Researcher: Which surface does this minibinder cover? The target is a bacterial GIY-YIG domain-containing protein, possibly just one domain of it.

Target sequence: MELSYVYILRCSDGTYYTGVASNLEKRLVDHQMGEDPKSYTAKRRPVELVWYSEFSDITIAISKEKQIKNWSKFKKEALIAGRYSDLPNLAKKKFN

Starting binder: MRIRYLMSMPFRDGDERLRIVLGLAEVDDGFRLGYVVTERDRRFDERALLEAFERAGDDGPEATADRVRAEFRDRPFVLEEIDELVALARRR

Modeller: It covers an exposed strand edge and the neighbouring helical surface. The binder's first strand pairs with the backbone of target E54 and S56, while its third helix lies against target W71, L79 and Y84. All structures here are computed, and every effect on binding is a prediction drawn from them, not a measurement.

Researcher: What does F77R do in the binder's third helix?

Modeller: The score is essentially unchanged, so the starting design remains the incumbent, the best so far. The pose shifts, but arginine meets target W71, L79 and Y84 as phenylalanine does, perhaps using its long hydrocarbon stem.

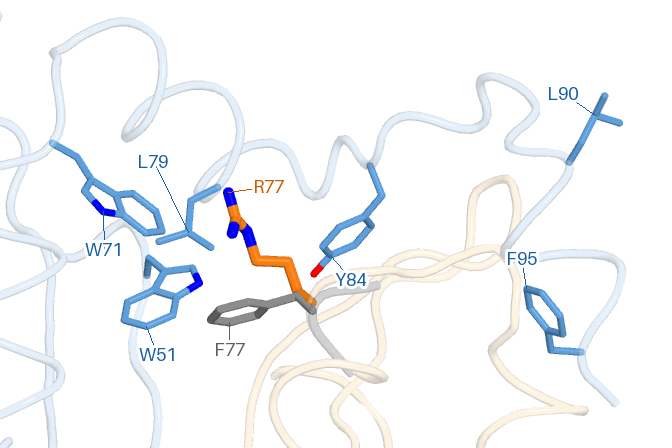
F77R near target W71, L79 and Y84, with the old side chain gray, the new one orange and target residues blue. Only one of the repeated predictions is pictured each time, with dashes for its possible hydrogen bonds; the text follows the consensus of the predictions, so the two can differ.

Researcher: And F77L, with P10V in the first strand?

Modeller: Binding is predicted to weaken greatly. In the incumbent, binder P10 rests on target W51 and its backbone hydrogen-bonds to target Y84. The variant cannot be placed reliably, so its contacts are unknown.

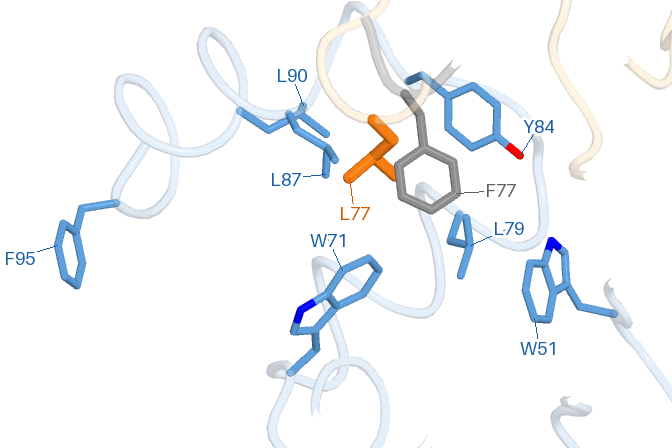
F77L among target W51, W71, L79 and Y84.

Researcher: What about S8N in that strand, with R43A in a loop?

Modeller: That pair is far inferior by the score, and its pose is uncertain. Binder S8 hydrogen-bonds to both backbone and side chain of target E54, where the larger asparagine may not fit. Alanine also cannot keep binder R43's salt bridge to target E25.

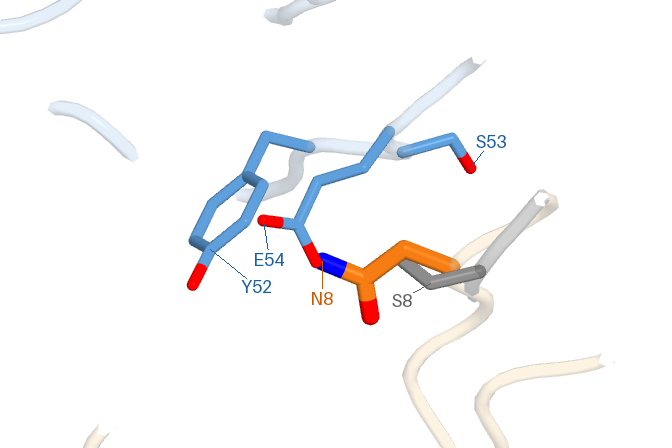
S8N laid onto the incumbent's pose, beside target Y52, S53 and E54.

Researcher: How do the first-strand substitutions P10I and R12K fare?

Modeller: By the model, the variant is less likely to bind. Isoleucine replaces the compact ring on target W51, and lysine retains a positive charge where binder R12 approaches target R83. No dependable pose shows which matters.

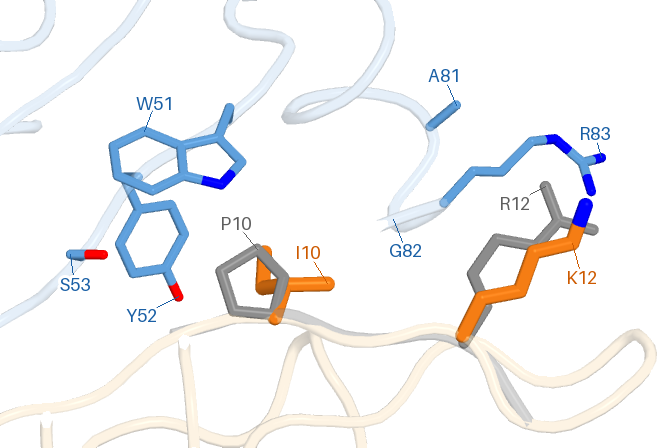
P10I and R12K laid onto the incumbent's pose, near target W51, A81 and R83.

Researcher: Suppose R19E, R42M and F77M come together.

Modeller: They are predicted to weaken binding sharply, leaving no trustworthy pose. Binder R19, on the second strand, lies against target Y52 and donates a hydrogen bond to its backbone, a role glutamate would probably lose. Binder R42 only grazes that tyrosine, though no substitution is isolated here.

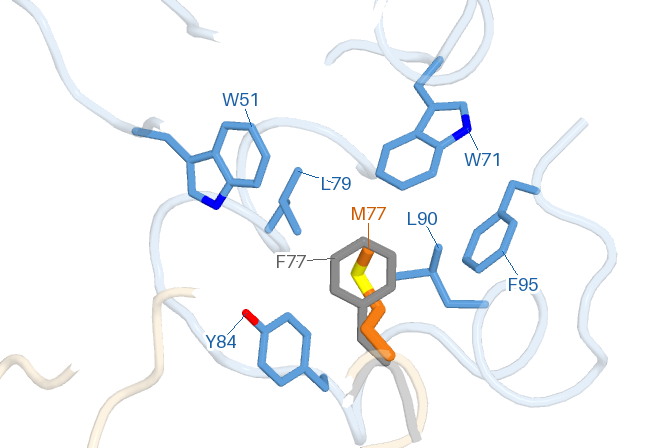
F77M laid onto the incumbent's pose, among target W71, L79 and Y84.

Researcher: What of R4K, L6K and P10A, all on the first strand?

Modeller: The result is much inferior by the score. Binder R4 hardly reaches the target, whereas binder L6 and P10 rest on target E54 and W51, making them likelier causes. Without a reliable pose, that remains an inference.

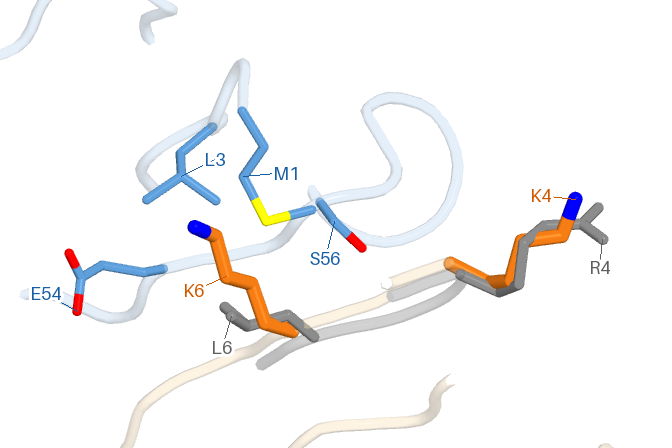
L6K and R4K laid onto the incumbent's pose, near target M1, L3, E54 and S56.

Researcher: And L6V alone?

Modeller: It is predicted to strengthen binding and becomes the incumbent. Valine keeps the backbone bonds to target S56 and nestles against target M1 and S56 instead of E54. Its branched shape favors strands, which may steady the pairing. Binder D41 and F44 gain backbone hydrogen bonds, while binder E84 loses its salt bridge to target K64.

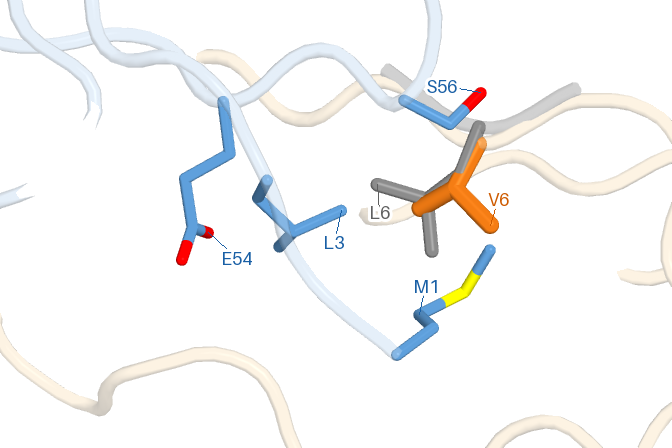
L6V beside target M1, L3, E54 and S56.

Researcher: What follows from M9I in the first strand, with F77I and E80Q in the third helix?

Modeller: This step is inferior by the score. Both isoleucines touch target Y84, while binder position 80 trades target L90 and A91 for a hydrogen bond to target N89. These contacts single out no cause.

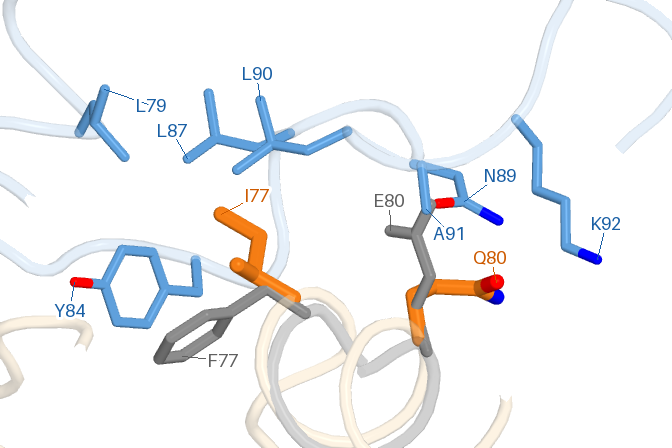
E80Q and F77I near target Y84, N89, L90 and A91.

Researcher: How about Y5T, R40A and V68L?

Modeller: The model finds this design more likely to bind, and all three carry forward. The first strand gives up tyrosine packing on target D57 and I60, loop position 40 loses its bond to target V50, and binder L68 in the second helix has no steady contact. The pose shifts, however, bringing binder F77 against target W71, K75 and A78, which may outweigh those losses.

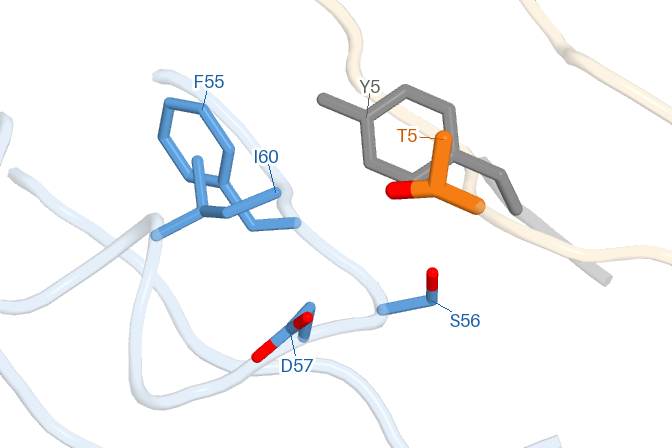
Y5T beside target F55, S56, D57 and I60.

Researcher: What does R19L do by itself?

Modeller: Predicted binding weakens greatly. Arginine lies against target Y52 and now hydrogen-bonds to both its backbone and side chain. Leucine's side chain can make neither bond and merely brushes target E54 in a shifted pose, suggesting that arginine is an anchor.

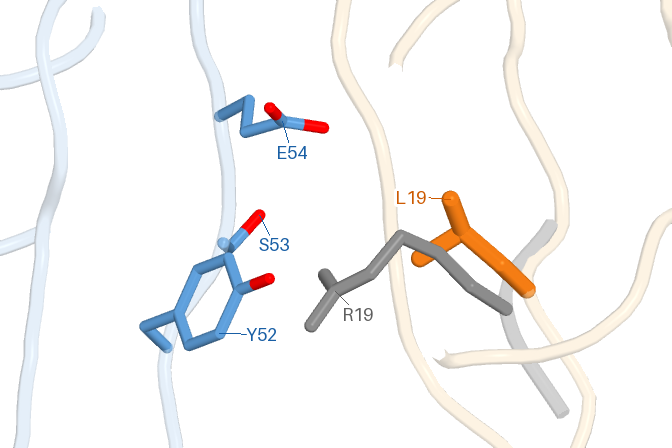
R19L near target Y52, S53 and E54.

Researcher: And R12Y with the loop substitutions D41M and D74S?

Modeller: By the score, they are far inferior. Tyrosine touches target A81 but loses arginine's hydrogen bond to its backbone, and serine lets go of target S85. Methionine's new packing on target Y52 apparently cannot compensate.

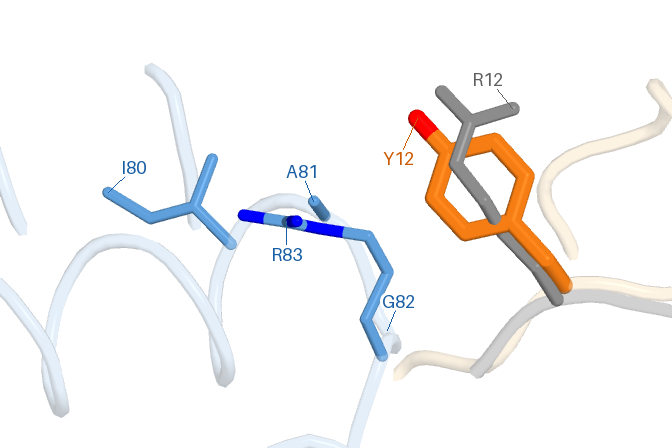
R12Y beside target A81, G82 and R83.

Researcher: What happens with F11H in the first strand?

Modeller: Binding becomes much less likely, by the model. Neither residue steadily touches the target, so direct contacts don't explain it. Phenylalanine may support the binder's own fold, since the pose moves and binder R19 loses a hydrogen bond to target Y52.

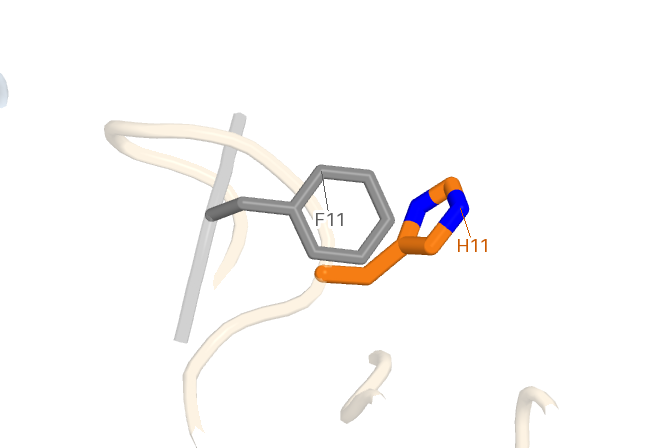
F11H, with no target residue close enough to be drawn.

Researcher: Take T5Q, P10Y and D74N together.

Modeller: A large weakening of binding is predicted. Binder position 10 leaves target W51 for target Y52, and binder R19 loses its hold on that residue, so the bulky tyrosine may displace it. The other two new side chains only skim the target.

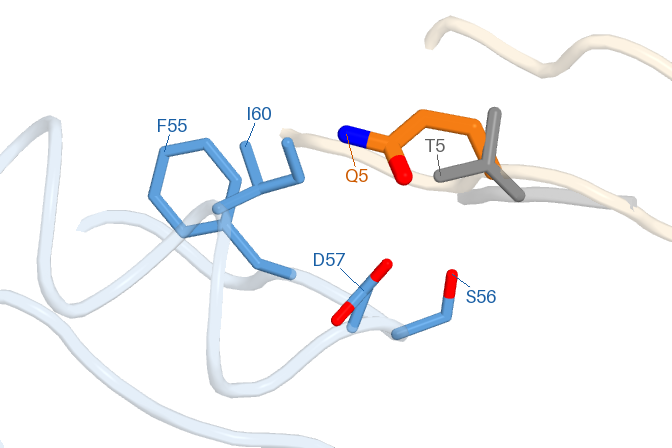
T5Q near target F55, S56, D57 and I60.

Researcher: What if first-strand M7H accompanies R19L?

Modeller: The pair scores as far inferior. Histidine keeps methionine's contact with target F55 and adds target I60, but leucine again abandons target Y52. Given its effect alone, R19L could account for the result.

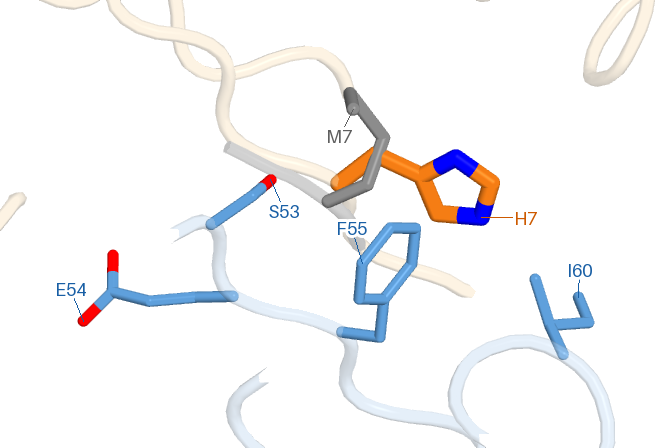
M7H beside target F55 and I60.

Researcher: And E81A in the third helix?

Modeller: Predicted binding stays about level, and the incumbent stands. The salt bridge to target K64 disappears, so it seems either dispensable or offset by new packing in the shifted pose.

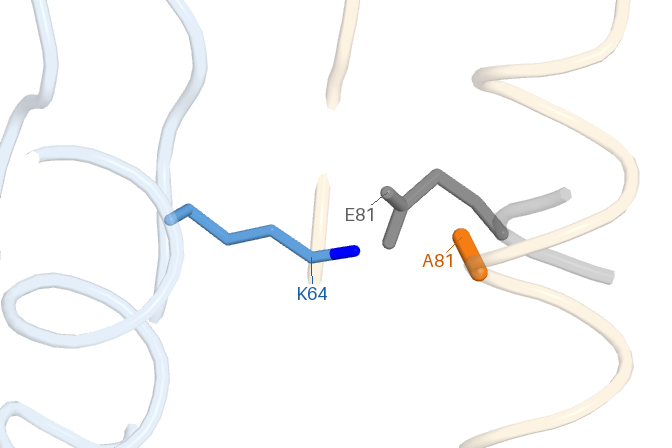
E81A beside target K64.

Researcher: How do G14E, D15Q and E84W fare?

Modeller: They make binding far less likely, by the model. Binder E84, on the third helix, again pairs with target K64 in the incumbent, and tryptophan exchanges that salt bridge for contact with target I60. That may be costly, though the two loop substitutions, which lack steady target contacts, could act indirectly.

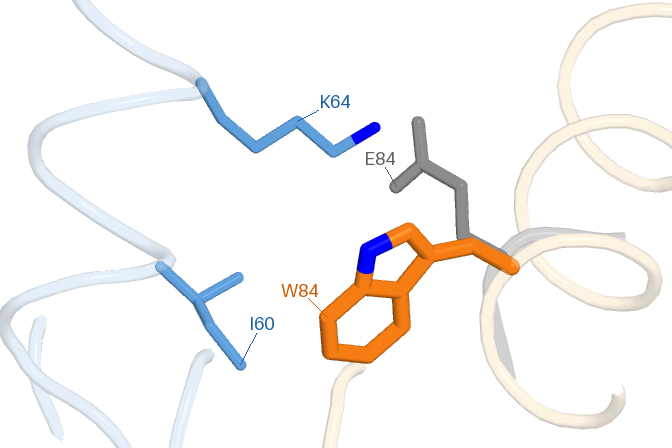
E84W near target I60 and K64.

Researcher: What about R75H with E81Y?

Modeller: This pair is superior by the score and gives the new incumbent. Histidine, in a loop, settles on target Y84, whereas arginine only grazes target S85. Tyrosine replaces a salt bridge with packing on target F55 and K64 and a hydrogen bond to target S53. A ring tipped with a hydroxyl plausibly suits that mixed surface, but either substitution could supply the gain.

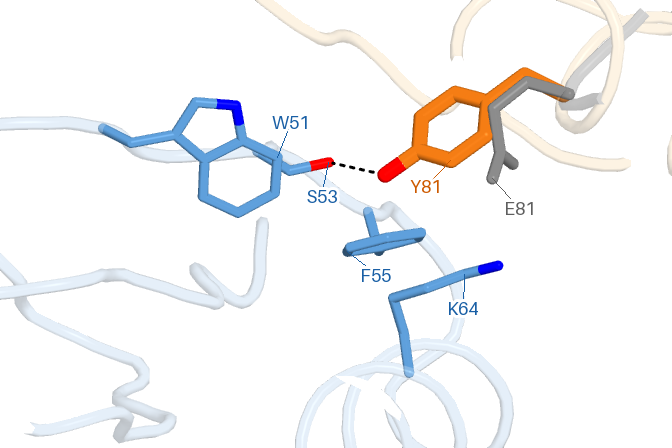
E81Y among target W51, S53, F55 and K64.

Researcher: And S8A, R19V and D74E?

Modeller: They are predicted to weaken binding. Alanine keeps the strand pairing but loses serine's side-chain hydrogen bonds to target E54, and valine loses target Y52 altogether. Binder position 74 stays peripheral, so the first two are likelier causes.

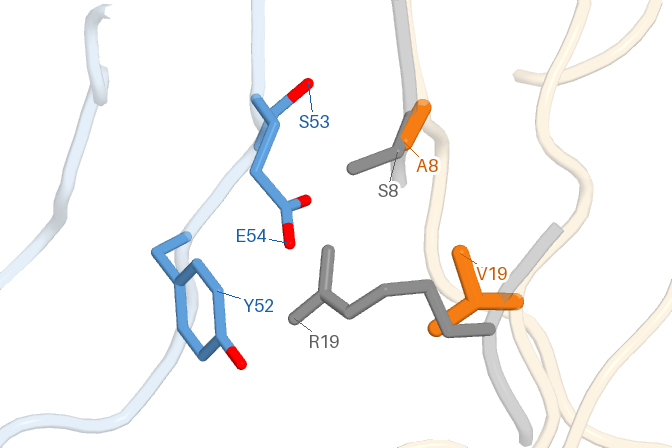
S8A and R19V near target Y52, S53 and E54.

Researcher: Which design is best overall?

Modeller: The one carrying Y5T, L6V, R40A, V68L, R75H and E81Y. It is far superior to the start by the score, and its interface is confidently predicted.

Final binder: MRIRTVMSMPFRDGDERLRIVLGLAEVDDGFRLGYVVTEADRRFDERALLEAFERAGDDGPEATADRLRAEFRDHPFVLEYIDELVALARRR

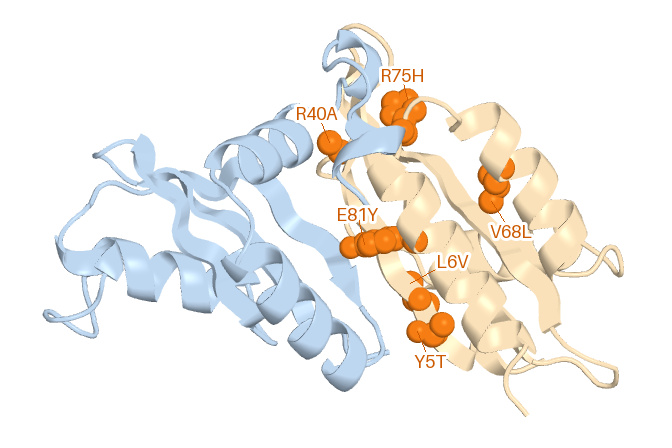
The final complex, with the target pale blue, the binder pale orange and side chains that differ from the start as orange spheres.

Researcher: So what does this target want from a binder?

Modeller: The predictions favor a strand paired with target E54 and S56, with valine at binder position 6, a small hydrogen-bonding serine at 8 and proline at 10 against target W51, although the last two never change alone. They strongly favor arginine at binder position 19, holding target Y52.

On the helical side, the favored design puts binder F77 in the hydrophobic patch around target W71, L79 and Y84, though arginine scores similarly in the starting design. Binder H75 touches target Y84, binder Y81 spans target S53, F55 and K64, and binder E84 pairs with that lysine.

The predictions argue most directly against leucine at binder position 19 and histidine at 11. Combined substitutions also suggest avoiding replacement of binder S8, P10, R12 or E84, especially where a hydrogen bond or salt bridge is traded for packing alone.